Student: How can a small helical binder grip a site that mixes greasy side chains with histidines and charged groups? The target is mitochondrial methylmalonyl-CoA epimerase.

Target: MAASLFVVVSQLASVSIPGSVWKLGRLNHIAIAVPDMEKATALYRDVLGAQVSGKVPLPEHGVYTVFVELGNTKLELLHPLGEKSPIAGFLQKNKSGGMHHICIEVDDISAAIVDLKARNIRTLSAEPRIGAHGKPVMFLHPKDCDGVLVELEQA

Starting binder: MSKETLQEMAMALMKAIRILEAYEKKNPGSEDSELVKEIKDVLDDALDEVNIRLWHKMYVRGQ

Backbone model:
């Protein structure tokens, strides 16, 4: 009796539901839109004791960035660069700032997008695109992710 | 849709929302409060969609 139950449990684990052709990996970063970059940087650096990068302007993306290193992941602080910044509307709605998106690595983004589209998850493009860090990425629509803008990035 | 069109749409929606927010501050509890809230909710939803599309357009290379 006990051996038979063990075999059945082992076989269920073998056939396991998560036998998908792709897997999520690490949390690459969490992006946070902030109304005052200097104040936000000082919080993480001086109060929370984190290592922070210098402020980098990315005019082609319409933002300034600061990275907060946590070891297992990083925070990406974002502040608008120019009035036409793609996060200006976010900050108008969220005047105190807030989480803009999360980025999770995947081992096979091409397989992931095929599977996600078959499951009716809305993506912002038909195919993976090359993101700001030179890797293929895909964004999931926040209405399918409980209001969170999810970025998948090829590991 | 072009980056420029998305930027124009976002700026227009942001302006419309700011007008309604200013009205709410000047007219608390007015009989128009329900109408203003309904319009602002629609504009907020539209702006959310435009914002994620604009972010995507400016984030990915080759656009």

Tutor: It must cover nonpolar surface while giving polar partners to the groups it takes out of water. Here binder helix 1 lies along target K84 to Q92, while helix 2 sets W55 against target H100, H101 and F139, and Y59 against E151. All structures and binding effects here are computed and would need testing by experiment.

Student: What does E21->V do in binder helix 1?

Tutor: Predicted affinity is about unchanged, so the starting design remains the current lead. Neither side chain keeps hold of the target.

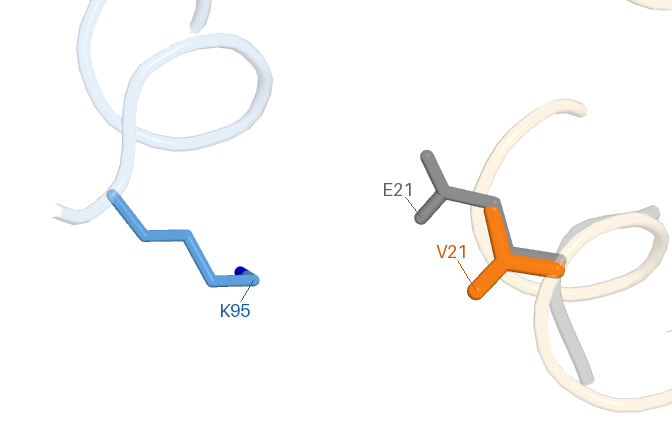
Binder E21->V near target K95, with the old side chain gray, the new one orange and target residues blue. These views use one predicted model apiece and draw its polar contacts as dashes; a bond that most other predictions lack is treated as absent in the text.

Student: And E49->M with L54->M, in helix 2?

Tutor: The calculation strongly disfavors them. M49 still touches target H141 but loses glutamate's hydrogen bond to it, while M54 keeps leucine's contact with target P86. Binder M11 and M14 also lose contacts, so the cause is uncertain.

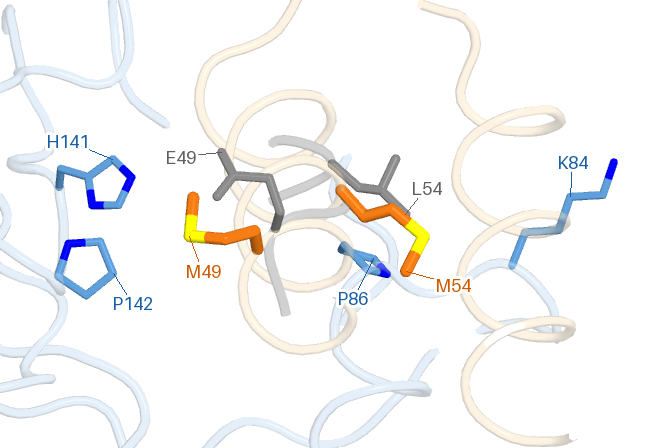
Binder E49->M and L54->M with target K84, P86, H141 and P142.

Student: What about E49->Y with Y59->F?

Tutor: This is expected to be a much weaker binder. It removes the carboxylate that bonded to target H141 and the hydroxyl that bonded to target E151. The candidate cannot be placed reliably, so its new contacts are unknown.

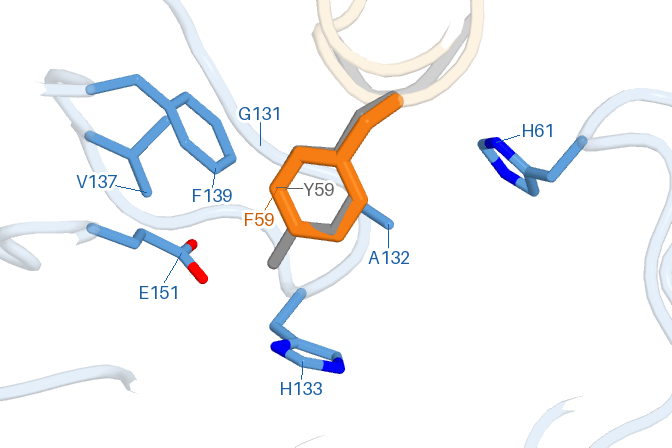
Binder Y59->F with target residues including A132, F139 and E151.

Student: How do E21->D and E49->I fare?

Tutor: Predicted affinity is lower. Position 21 stays out of contact, while binder I49 and I52 both lose target H141. I suspect the missing glutamate hydrogen bond.

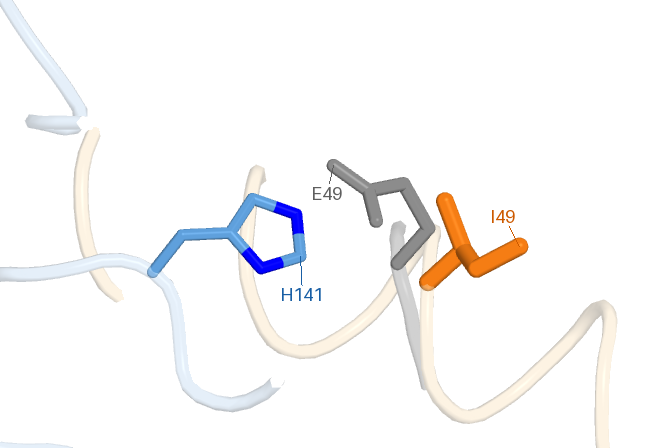
Binder E49->I beside target H141.

Student: Suppose we make R18->K and I52->V?

Tutor: The calculation is roughly indifferent. In helix 1, K18 touches target Q92 without arginine's hydrogen bond. In helix 2, the smaller V52 keeps target P142 and trades H141 for L124.

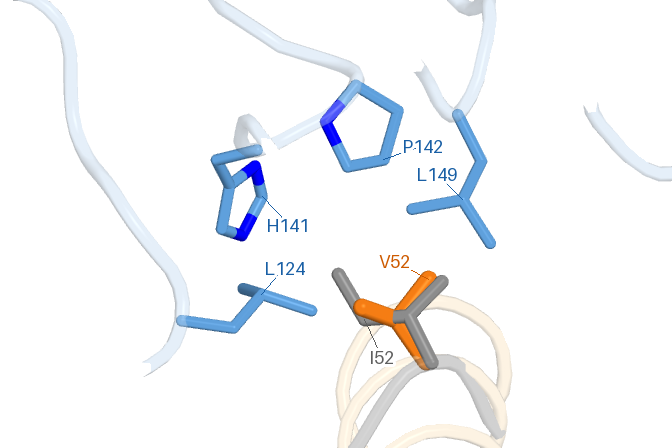
Binder I52->V with target L124, H141, P142 and L149.

Student: And R18->N with I52->M?

Tutor: That pair is expected to hurt. N18 keeps a hydrogen bond to target Q92 but loses arginine's broader contact. M52 reaches further than isoleucine, adding target L124 and L149, so touching more residues is no guarantee of a good fit.

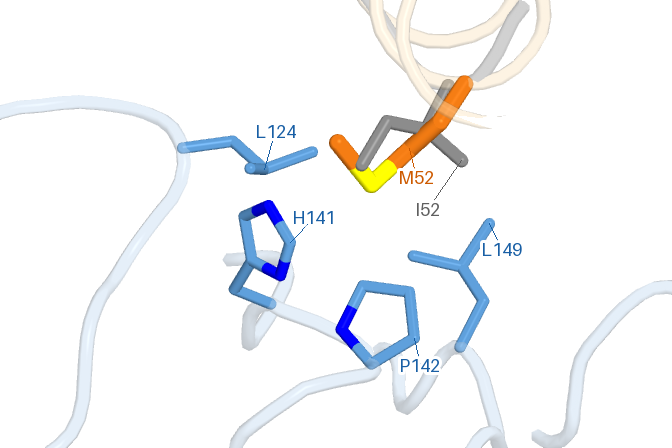
Binder I52->M with target L124, H141, P142 and L149.

Student: What happens with K37->A and V60->T?

Tutor: They are expected to enhance affinity, and become the current lead. Position 37, in helix 2, is out of contact either way. In the loop after that helix, valine merely rested against target R129. Threonine is similar in shape but has a hydroxyl, and hydrogen-bonds to R129 through both side chain and backbone. That plausibly explains the gain, though the changes came together.

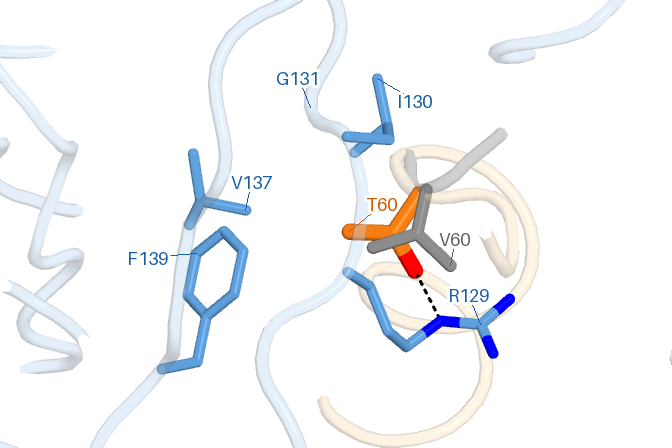
Binder V60->T with target R129, I130, G131, V137 and F139.

Student: What of H56->Y in helix 2 with R61->K in the loop?

Tutor: Predicted affinity hardly moves, and the current lead stays. Y56 keeps histidine's contacts with target L124, S125 and F139, adding R129 and a hydrogen bond to S125. K61 keeps the backbone bond to target I130 and gains a salt bridge to E60. Exposed polar pairs compete with water, which may limit their worth.

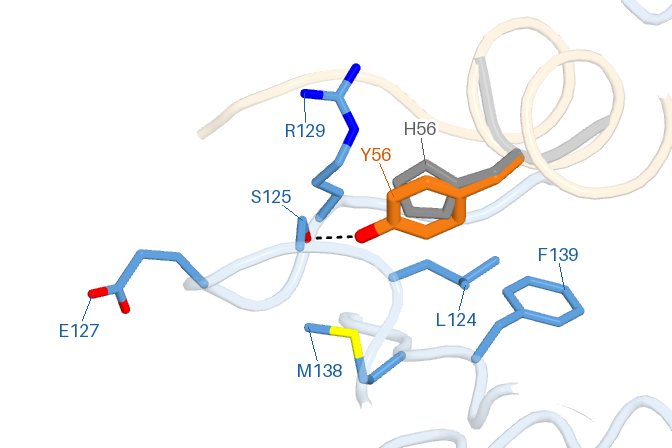
Binder H56->Y with target residues including L124, S125, R129 and F139.

Student: And N51->S alone, in helix 2?

Tutor: The calculation favors it, so it joins the current lead. Asparagine grazed target P86, G89 and F90, and serine grazes just P86 and G89. No new bond explains this, but a smaller side chain may sit more easily against that target helix.

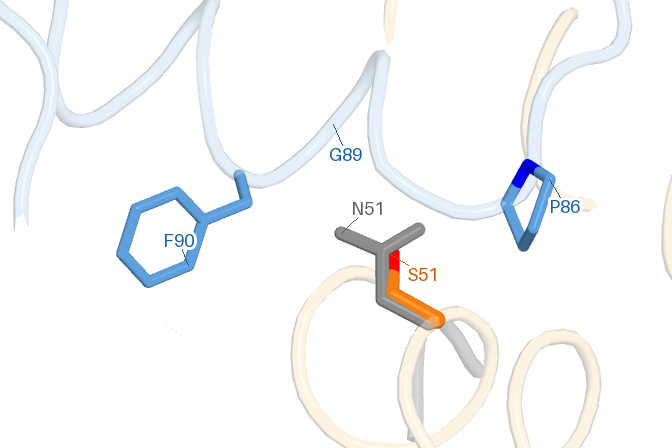
Binder N51->S with target P86, G89 and F90.

Student: How about D48->Y with I52->L?

Tutor: They are expected to reduce affinity. Y48 gives up aspartate's salt bridge to target K93 and leans on P142 instead, while L52 adds target L149 to isoleucine's contacts. The lost charge pair could be responsible, as could the new shape at 52.

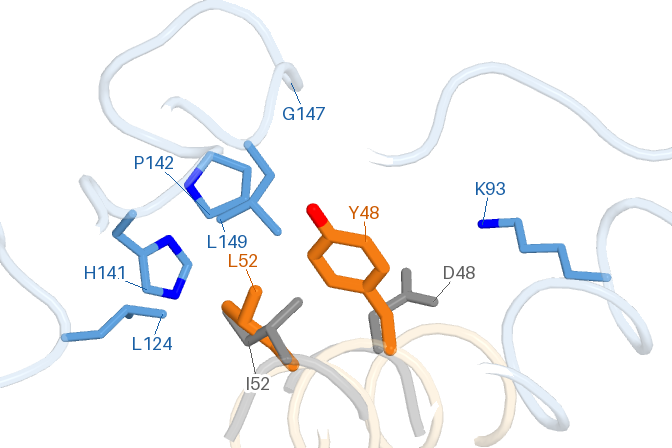
Binder D48->Y and I52->L with target residues including K93, P142 and L149.

Student: What do S51->N and R53->Y give?

Tutor: A lower predicted affinity. Y53 settles against target L124, which arginine only brushed, and binder I52 loses target H141. Restoring N51 undoes a change favored on its own, so tyrosine need not be at fault.

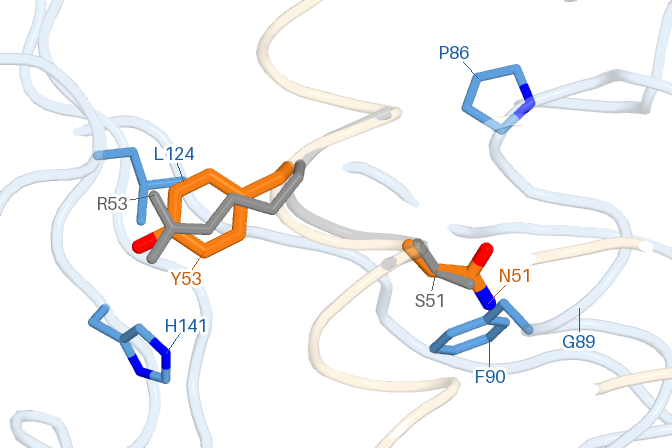
Binder S51->N and R53->Y with target P86, G89, F90, L124 and H141.

Student: And R53->K?

Tutor: It is expected to be about neutral. Lysine keeps the charge but drops arginine's faint contacts with target L124 and H141, which apparently add little.

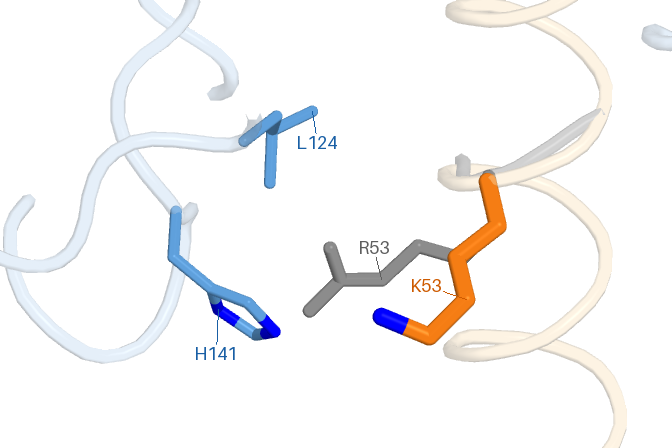
Binder R53->K near target L124 and H141.

Student: What about M11->K in helix 1?

Tutor: The calculation shows no clear preference, so methionine stays. It lay against target E83 and K84, and lysine holds neither, suggesting that this contact is dispensable.

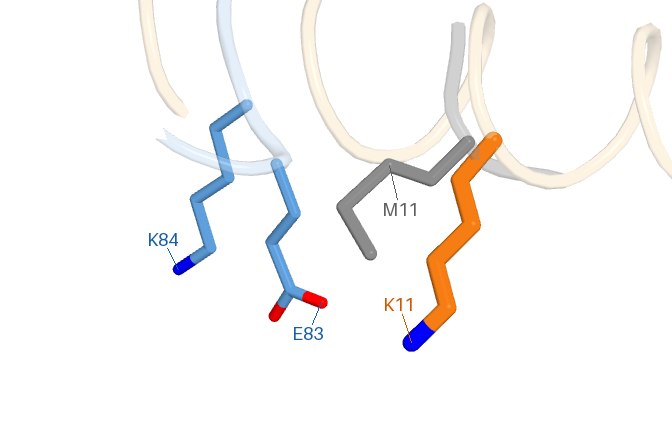
Binder M11->K near target E83 and K84.

Student: Take L47->S in helix 2 with T60->D.

Tutor: That candidate is expected to be a weaker binder. S47 loses leucine's contact with target G89. D60 touches target R129 without threonine's hydrogen bond and forms no salt bridge, despite the opposite charges. Binder Q7 and R18 also lose hydrogen bonds, so the blame cannot be divided.

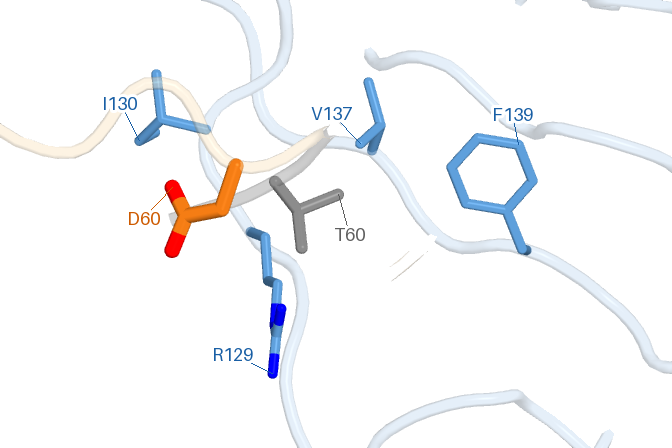
Binder T60->D with target R129, I130, V137 and F139.

Student: And D41->E with H56->F, both in helix 2?

Tutor: Predicted affinity is higher, making this the current lead. Position 41 has no lasting contact before or after. Histidine touched target L124 and F139, while F56 also covers S125 and R129, and binder R53 gains a hydrogen bond to the L124 backbone. A nonpolar ring probably suits those leucine and phenylalanine neighbors, though its effect is not isolated.

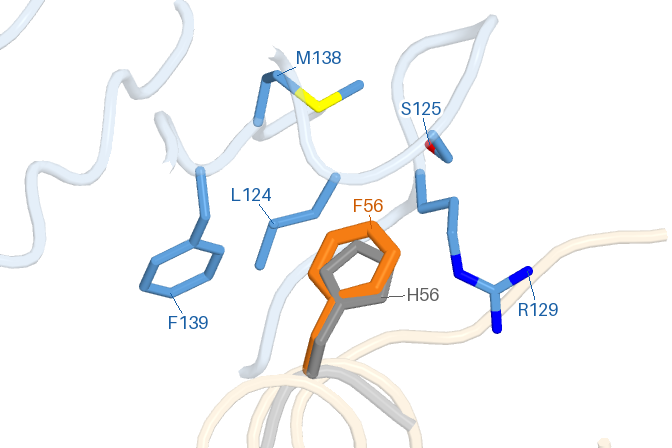
Binder H56->F with target L124, S125, R129, M138 and F139.

Student: What does M58->Q do near the end of helix 2?

Tutor: It is disfavored by the calculation. Q58 keeps methionine's contacts with target H61 and P86 and adds a backbone hydrogen bond to H61, but binder Q7 and R53 lose their bonds to the target backbone. A polar amide is probably a poorer partner for proline's hydrocarbon ring.

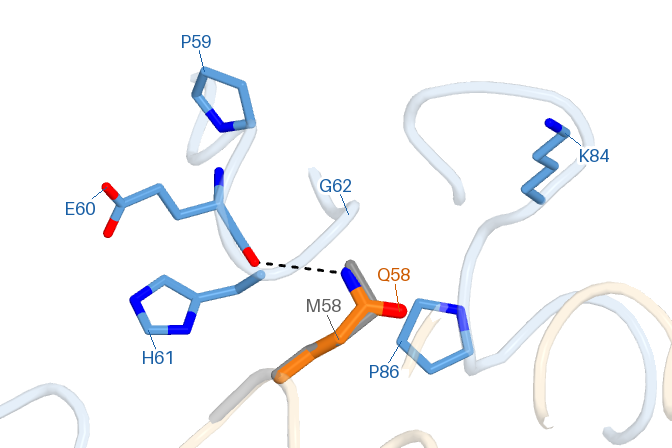
Binder M58->Q with target residues including H61 and P86.

Student: And G62->Q in the binder's tail?

Tutor: Predicted affinity is much the same, so glycine is kept. Both residues only skim target R129.

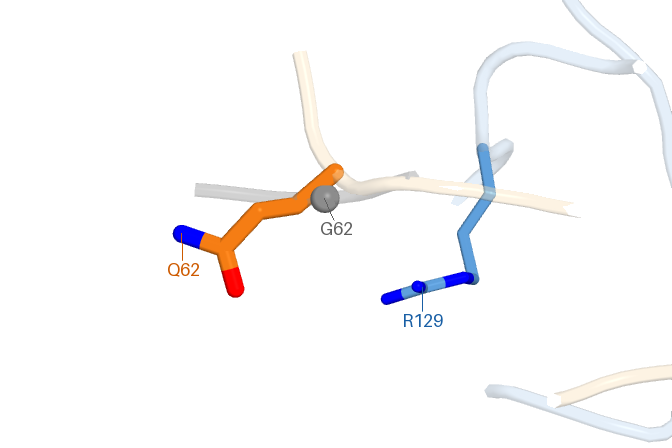
Binder G62->Q near target R129.

Student: How does L47->I with E49->I fare?

Tutor: It is expected to reduce affinity sharply. I47 still meets target G89, but binder I49 and I52 lose target H141, as they did before. The missing glutamate is again a suspect, and isoleucine's branching near the backbone may also strain the helix.

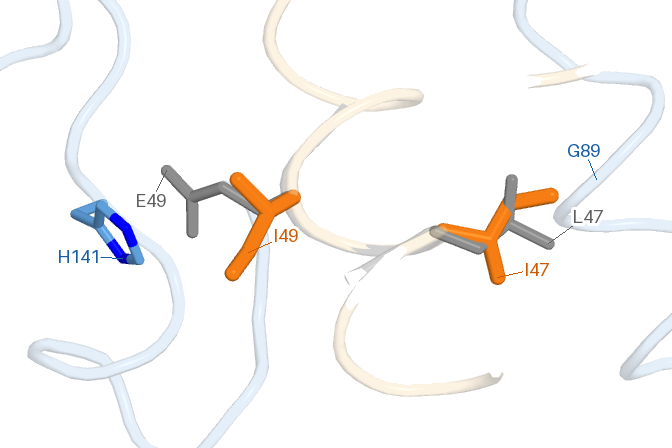
Binder L47->I and E49->I with target G89 and H141.

Student: What about L54->D?

Tutor: Predicted affinity is far lower. Aspartate still touches target P86, but puts a charge where leucine offered hydrocarbon, which probably costs it contact with water for no return. Binder Q7, R53 and T60 lose hydrogen bonds too.

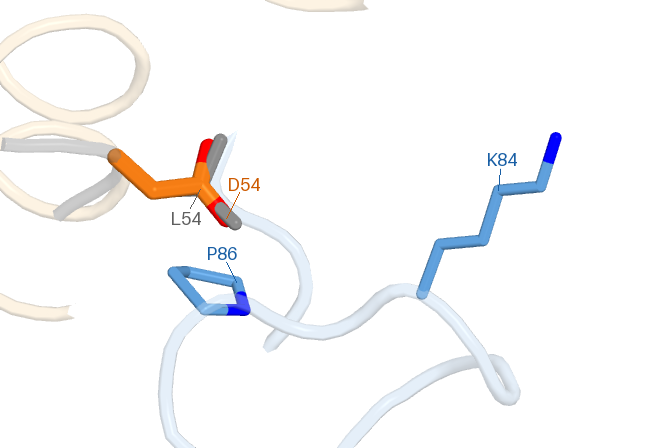
Binder L54->D with target K84 and P86.

Student: Which design comes out best overall?

Tutor: The one carrying K37->A, D41->E, N51->S, H56->F and V60->T. The calculation favors it strongly over the start and models its interface with confidence.

Final binder: MSKETLQEMAMALMKAIRILEAYEKKNPGSEDSELVAEIKEVLDDALDEVSIRLWFKMYTRGQ

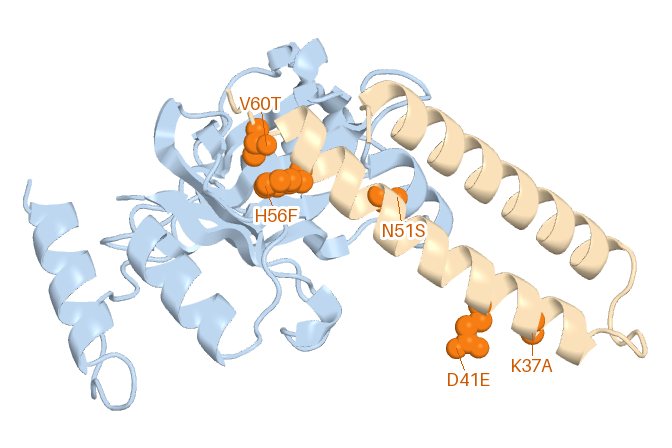
The final complex, with the target pale blue, the binder pale orange and side chains that differ from the start as orange spheres.

Student: So what does this target want from a binder?

Tutor: The predictions favor a nonpolar core on helix 2, with binder L54 and M58 against target P86, F56 against L124 and F139, and isoleucine or valine at 52 against P142. Binder W55 lies among target L78, I87, H100, H101 and F139, although it was never varied. Position 51 does better with serine than asparagine.

Around that core, they favor specific polar partners: binder E49 for target H141, D48 for K93, Y59 for E151 and T60 for R129. This evidence comes from paired changes, and is most consistent for E49. Binder positions 11, 21, 53 and 62 tolerate some substitution. The predictions argue against putting a charge at 54 or an amide at 58, replacing E49 with a hydrophobic residue, or choosing side chains simply because they touch more of the target.